A protein surface that mixes exposed hydrocarbon with charged groups poses a double problem: a binder must cover the nonpolar part without stranding the charges away from water or a partner. The target here, an NYN domain-containing protein from a Gracilibacteria bacterium, presented such a surface, largely on helices. All structures and shifts in binding described below were computed, and none was measured.

The target sequence was: MKVLYIDSQNIHKALLEIGWKIDWKKFFDYSKEKYNIDEIKMFVGYLQKFEHFYKKLEAIGYKLIFKKASILPNGEVKGNVDIDICIESMKDFYENKLSQMYLASGDGDFNSLVDFFREKTIFGKVFIPNAKKSSKILRKSAGPHVIVLDSLRFFLE

The starting design, a 63-residue minibinder, was: RRDRPSSASEERERSAFQYLLQAAMQLVMRDLRRSREEGDEEGEEEAEKRIRELQELAQRFLQ

The two are predicted to dock like this:
């Protein structure tokens, strides 16, 4: 299978800082049609107040993987999913499920994961927000295998 | 006959896995340290669970 792993908080936050919101239905359809991706796993910190939103994402076809989210006293949501993406993609690889691995994040903490799947010759692409909102080390690891979401704003907003 | 990987390709594969595992463990240890500093018991438990998952992956790969 071709699998896309989405760091949804990183993508959402970065695109908001650039000035737009991704339409997750349009992104789902784009990913399926352009890259023939079989499964799209979205990693999300679970908050009960967003249950309706999660149901809409699942109805589109996303496979949601929930991380336990912490709420700080000031109301901020704490947590990241970079380890969860690493563990899930490694499990999928060792269970012989992966023919290609796709990633959506600008986070430099994924550089070693990208290096790993490139060494296995099964890395597809990484969707980054744009150059400014992505790590240079991630982009170096990905080499030519980068897709810039901001360049696709007309289609994905 | 050897039961372990001995080709250059197999050695690079083992090294790439070990490097990835080491990088993932460093990220988990960062999360654990942060949780301890902030008194986040739930974050601490989650990091400990991930350490166990990474150790399990390491054992499966290195057999």
């Amino acid at each position: 299978m071709k699998v896309l792993y989405i760091d949804s908080q990183n993508i959402h936050k970065a695109l908001l800082e650039i000035g737009w919101k991704i339409d997750w239905k349009k992104f789902f359809d784009y990913s399926k049609e352009k890259y023939n991706i079989d499964e799209i796993k979205m990693f999300v910190g679970y908050l009960q107040k967003f249950e309706h939103f999660y149901k809409k994402l699942e109805a589109i076809g996303y496979k949601l993987i929930f991380k336990k989210a912490s709420i700080l006293p000031n109301g901020e949501v704490k947590g990241n999913v970079d380890i969860d993406i690493c563990i899930e993609s490694m499990k999928d690889f060792y269970e012989n499920k992966l023919s290609q691995m796709y990633l959506a994040s600008g986070d430099g903490d994924f550089n070693s994961l990208v290096d790993f799947f490139r060494e296995k010759t099964i890395f597809g692409k990484v969707f980054i927000p744009n150059a400014k909102k992505s790590s240079k080390i991630l982009r170096k690891s990905a080499g030519p295998h980068v897709i810039v979401l901001d360049s696709l704003r007309f289609f994905l907003e | 006959r050897r039961d372990r990987p001995s080709s250059a390709s197999e050695e690079r594969e083992r090294s790439a896995f070990q490097y990835l595992l080491q990088a993932a463990m460093q990220l988990v240890m960062r999360d654990l340290r942060r949780s301890r500093e902030e008194g986040d018991e739930e974050g601490e438990e989650e990091a400990e669970k991930r350490i166990r998952e990474l150790q399990e992956l390491a054992q499966r790969f290195l057999q």

Two binder helices lay against the target's Ile83, Ile87, Met90, Tyr94, Leu113 and Phe116, with salt bridges to nearby residues. Each mutant was made from the best design so far, the incumbent, and compared with it.

The first mutant, p.Leu57Trp, altered a second-helix leucine that rested on the target's Met90. Computed binding went down. No reliable pose emerged, so it could only be conjectured that the indole was too bulky.

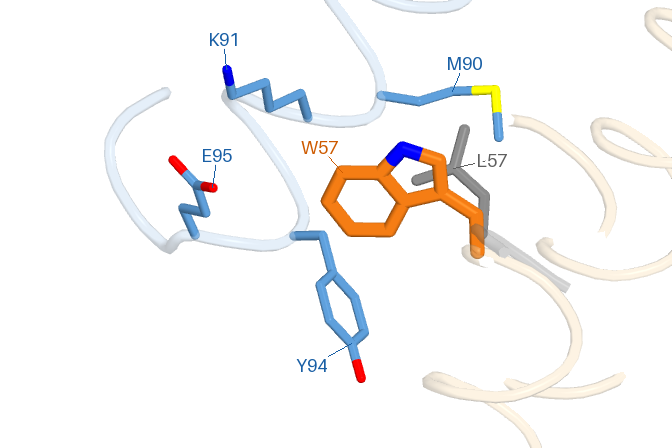
The p.Leu57Trp change near target Met90, Lys91, Tyr94 and Glu95, with the old side chain gray, the new one orange and target residues blue. Each close-up shows one of several predicted models, with close polar atoms joined by dashes; the description keeps to bonds found in a majority of the models.

In the first helix, p.Ala24Val replaced an alanine that only grazed target Ile83. Computed binding rose sharply, and this mutant became the incumbent. The valine settled against target Cys86, its added methyl groups probably filling space that alanine had left empty.

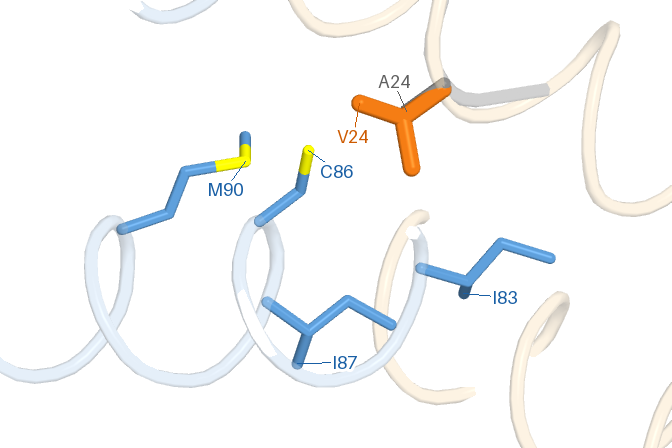
The p.Ala24Val change with target Ile83, Cys86, Ile87 and Met90.

The change p.Leu27Ile exchanged isomers at a position touching target Ile83 and Asp109. It lowered computed binding. Isoleucine kept both partners, and binder Glu46 gained contact with target Lys67, so the contacts did not explain the loss.

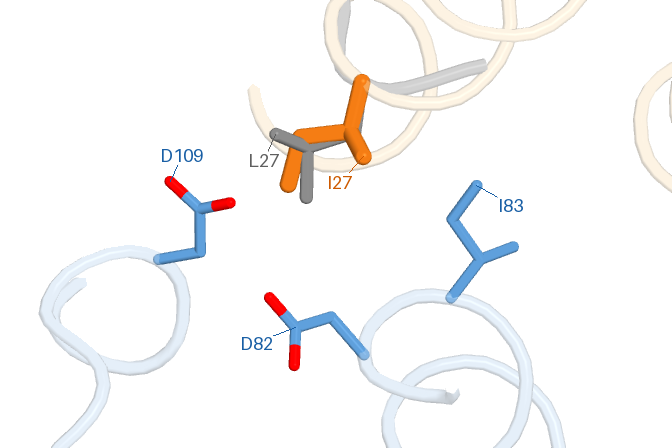
The p.Leu27Ile change beside target Asp82, Ile83 and Asp109.

In p.Leu20Tyr + p.Glu53Asp, the original leucine sat among target Met90, Ser112, Leu113 and Phe116, while the glutamate touched target Ile87 and paired with Lys91. Computed binding fell steeply. Aspartate kept the glutamate's partners, but tyrosine lay against Cys86 and Ser112 in a shifted pose, and binder Val24 traded Cys86 for Ile83. The phenol probably did not fit the leucine's pocket, although the changes were not separated.

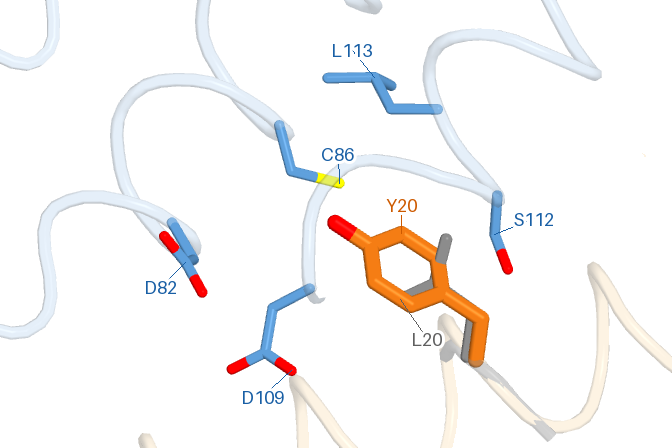
The p.Leu20Tyr change near target Cys86, Ser112 and Leu113, with the old binder laid onto the new pose.

The mutant p.Glu13Gln + p.Arg50Lys altered a glutamate paired with target Lys120 and an arginine that lay over target Ile83 and Ile87 and paired with Asp84. Computed binding held steady. Lysine reproduced the arginine's contacts, and glutamine still touched Lys120, suggesting that the lost salt bridge had contributed little.

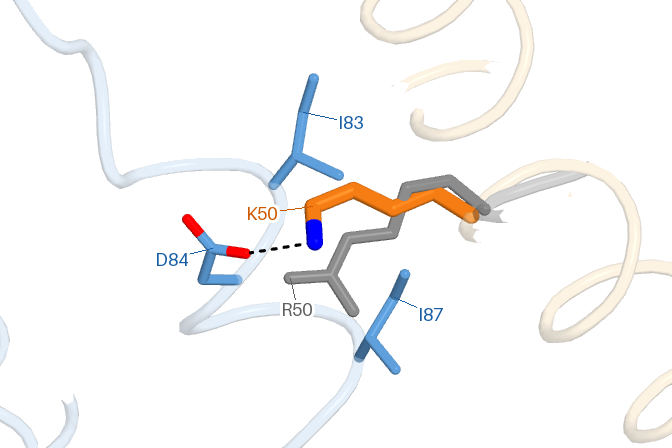
The p.Arg50Lys change with target Ile83, Asp84 and Ile87.

With p.Glu53Tyr, an aromatic ring replaced the glutamate that met target Ile87 and Lys91. Computed binding declined. Tyrosine touched both but formed no salt bridge, and binder Leu54 lost Ile87; either loss may have mattered.

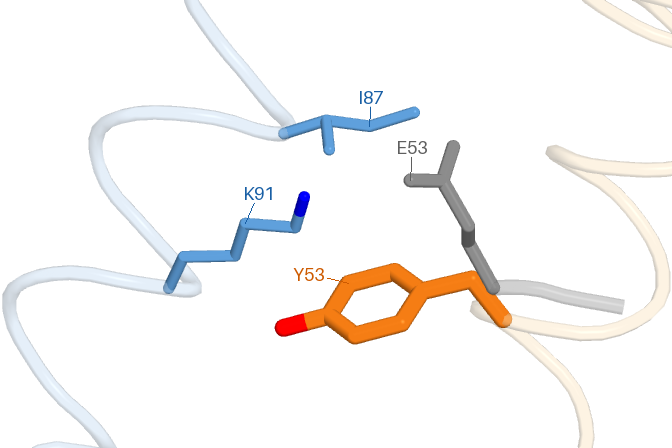
The p.Glu53Tyr change beside target Ile87 and Lys91.

The change p.Tyr19Thr shortened a first-helix residue that had no lasting target contact in the incumbent. Computed binding was essentially unchanged. Threonine found no partner either, as might be expected at the margin of an interface.

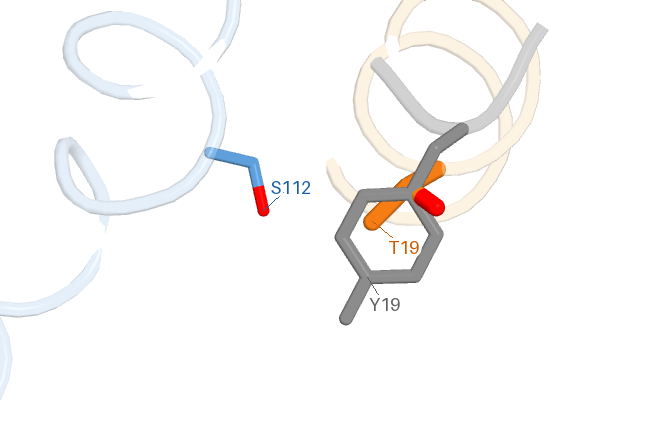
The p.Tyr19Thr change near target Ser112.

Next, p.Leu20Met replaced the leucine nestled among target Met90, Ser112, Leu113 and Phe116. A large drop in computed binding followed. Methionine lost Ser112 but retained the others, while binder Asp31 came to touch target Ile83. So modest a rearrangement hardly explained the drop, though the pocket may have preferred leucine's compact, branched shape.

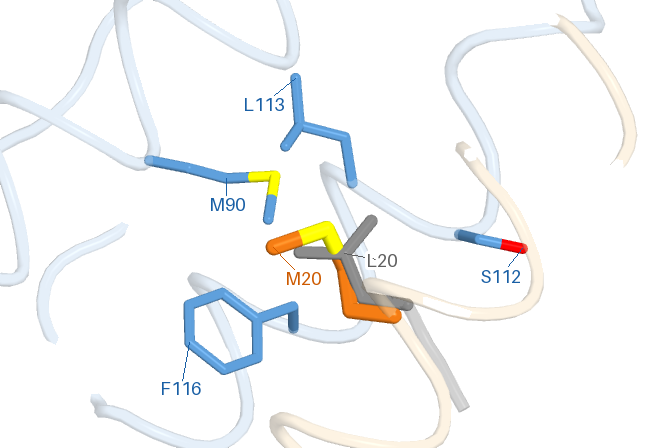
The p.Leu20Met change among target Met90, Ser112, Leu113 and Phe116.

The mutant p.Val28Leu enlarged a first-helix side chain resting on target Ile83. Computed binding went down. Leucine still reached Ile83, but binder Arg50 lost it, and binder Leu54 moved from target Ile87 to Met90. The extra bulk apparently disturbed the seating of the second helix.

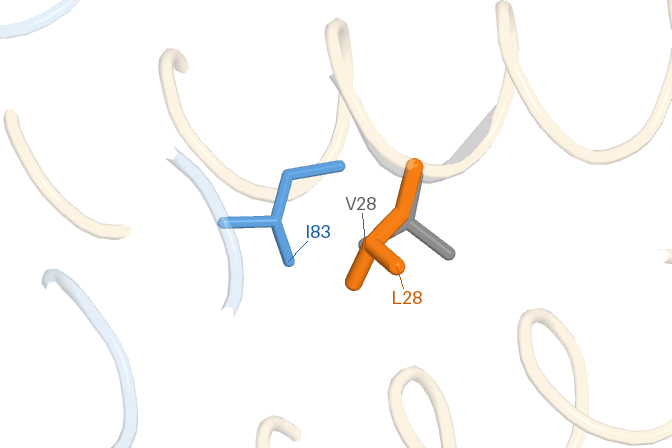
The p.Val28Leu change beside target Ile83.

Near the binder's C-terminus, p.Arg60Phe replaced an arginine lying against target Tyr94. Computed binding stayed about level. Phenylalanine met the same tyrosine, seemingly offering no more than arginine's flat guanidinium and long stem had.

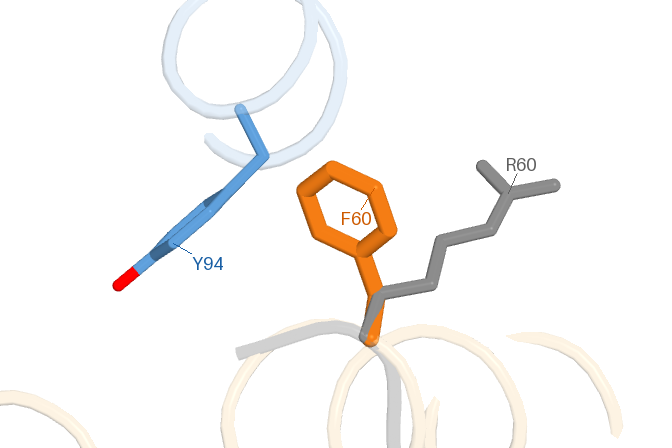
The p.Arg60Phe change beside target Tyr94.

The change p.Arg50Met removed the charge from the residue that touched target Ile83 and Ile87 and paired with Asp84. It made little difference to computed binding. Methionine retained only Ile83, and binder Ala16 lost target Glu119. The salt bridge thus appeared dispensable, perhaps because water competed for its charges.

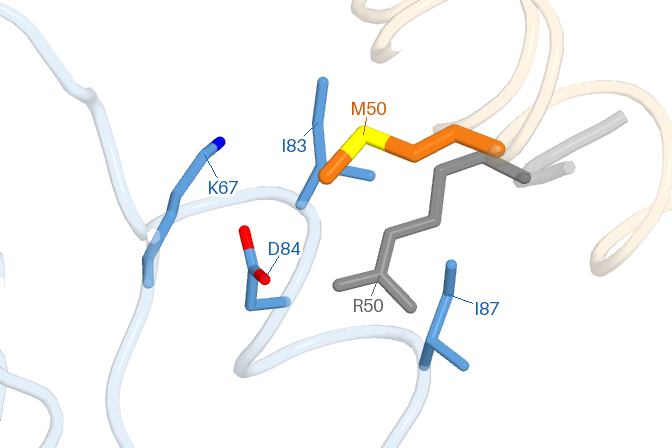
The p.Arg50Met change with target Lys67, Ile83, Asp84 and Ile87.

In p.Phe17Leu, a first-helix ring that contacted target Met90 and Phe116 gave way to a smaller aliphatic group. Computed binding went up, making this the incumbent, with Val24 retained. Leucine touched target Tyr94 and Phe116. Elsewhere, binder Leu21 reached Met90, binder Leu57 moved from Met90 to Ile87, and binder Arg60 paired with target Glu95. Removing the ring may have let both helices settle more comfortably.

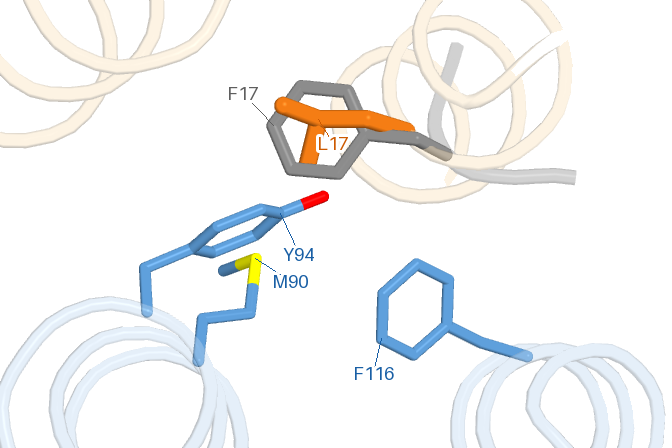
The p.Phe17Leu change among target Met90, Tyr94 and Phe116.

The mutant p.Arg60Glu reversed the charge of the residue now paired with target Glu95. Computed binding fell. Glutamate found no stable partner, binder Leu57 lost target Ile87, and binder Phe61 lost Glu95. Repulsion between carboxylates plausibly loosened this end of the helix.

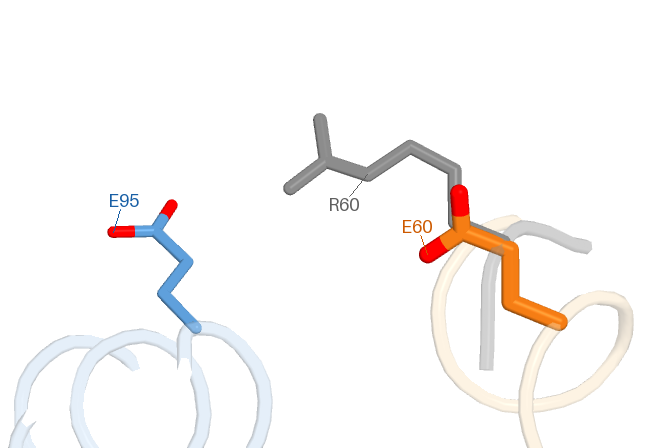
The p.Arg60Glu change near target Glu95.

The pair p.Ala16Glu + p.Glu46Asp altered an alanine touching target Phe116 and Glu119 and a glutamate close to the like charge of target Asp84. Computed binding increased, and both changes passed into the incumbent. Binder Glu16 kept the alanine's contacts and paired with target Lys120, despite the nearby charge of Glu119. Binder Asp46 avoided Asp84 and paired with target Lys67, while binder Leu17 lost Phe116. Better charge matching was the likely cause, but neither change could be credited alone.

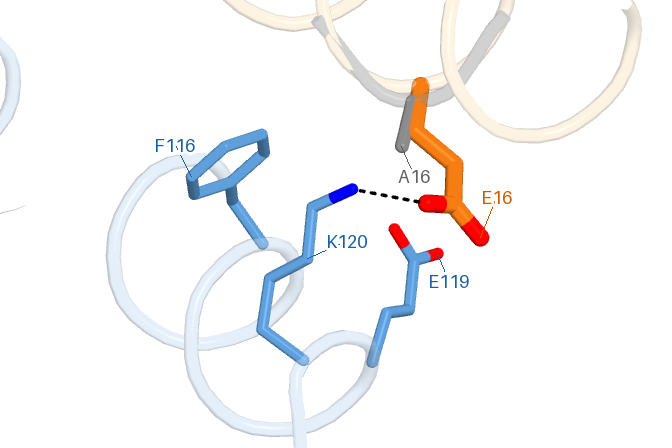
The p.Ala16Glu change with target Phe116, Glu119 and Lys120.

In p.Arg36Lys + p.Glu53Val, the arginine had no persistent target partner and the glutamate lay against target Ile87. Computed binding decreased. Lysine remained unengaged and valine still touched Ile87, leaving no explanation in the contacts. Valine's weaker preference for helices was one possibility.

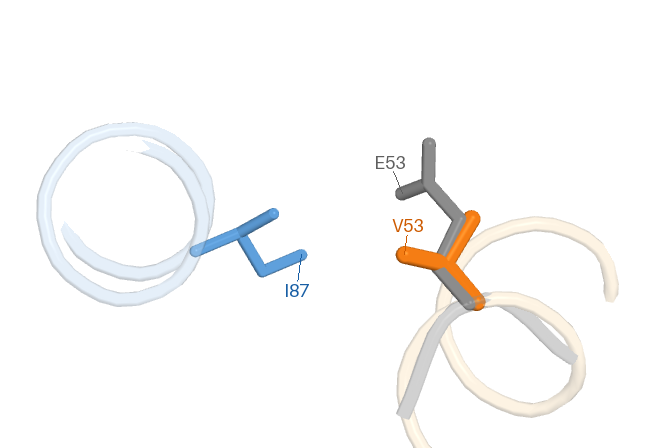
The p.Glu53Val change beside target Ile87.

The mutant p.Lys49Arg + p.Arg60Glu replaced a second-helix lysine lacking regular target contact and the arginine paired with target Glu95. Down went computed binding here too. Neither new residue engaged the target, and the earlier single mutant pointed to the charge reversal as the probable cause.

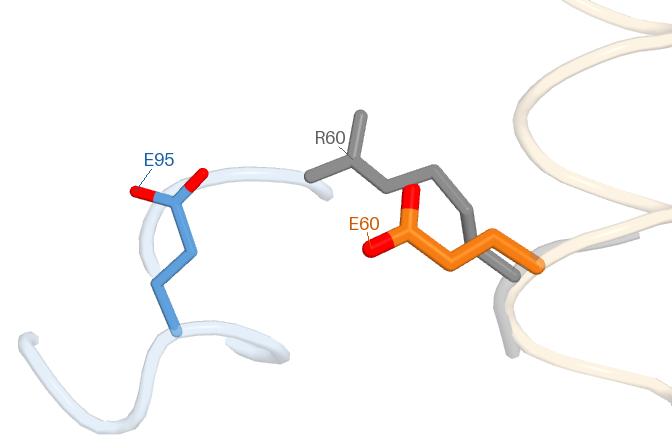
The p.Arg60Glu change of the double mutant, near target Glu95.

The change p.Leu57Phe introduced a ring where leucine now touched target Ile87 and Lys91. Computed binding remained much the same. Phenylalanine met target Met90, Lys91 and Tyr94; binder Glu42 paired with target Lys68, while binder Glu53 lost Ile87. These gains and losses may have cancelled.

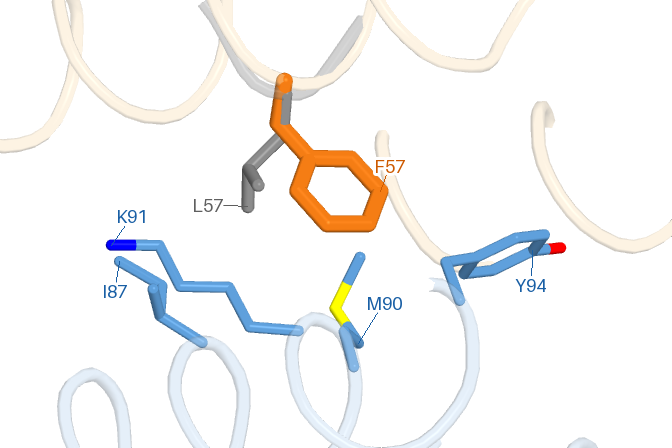
The p.Leu57Phe change with target Ile87, Met90, Lys91 and Tyr94.

In p.Ser35Ala + p.Leu57Phe, the same leucine, against target Ile87 and Lys91, was replaced together with a first-helix serine that had no stable target partner. Again computed binding was about unchanged. Alanine stayed unengaged and phenylalanine repeated its contacts, suggesting that the added change was neutral.

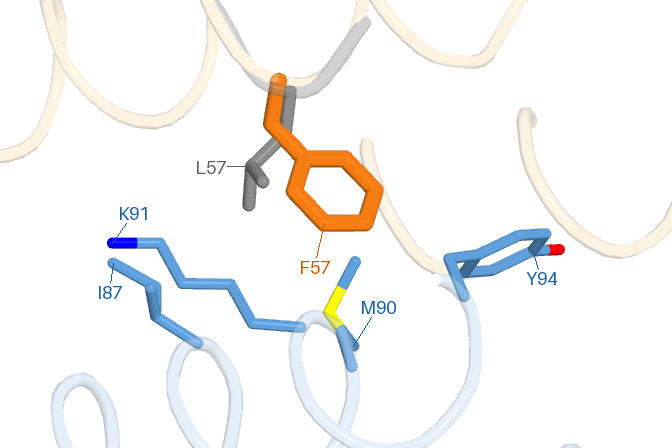
The p.Leu57Phe change of the double mutant, with target Ile87, Met90, Lys91 and Tyr94.

The best design overall carried p.Ala16Glu + p.Phe17Leu + p.Ala24Val + p.Glu46Asp, with a confidently modelled interface and computed binding far above that of the start.

Its sequence was: RRDRPSSASEERERSELQYLLQAVMQLVMRDLRRSREEGDEEGEEDAEKRIRELQELAQRFLQ

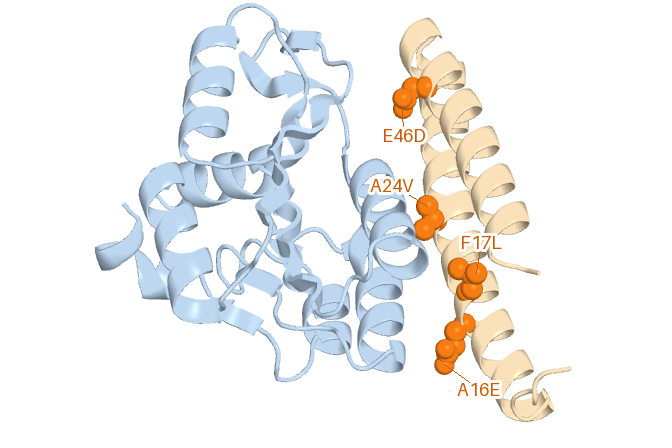
The final complex, with the target pale blue, the binder pale orange and the side chains that differ from the start as orange spheres.

The predictions favored a first helix bearing closely fitted aliphatic side chains: Leu20 among target Met90, Ser112, Leu113 and Phe116, Val24 against target Cys86, Leu17 against target Tyr94, and Leu27 and Val28 over target Ile83. Around this core they favored complementary charges, with binder Arg60 facing target Glu95 and, tested only together, binder Glu16 and Asp46 facing target Lys120 and Lys67. Binder positions 19 and 50 tolerated the replacements tried, and position 57 accepted leucine or phenylalanine. The changes to avoid were above all methionine and probably tyrosine at position 20, followed by isoleucine at 27, leucine at 28, tryptophan at 57, glutamate at 60, and tyrosine or possibly valine in place of Glu53.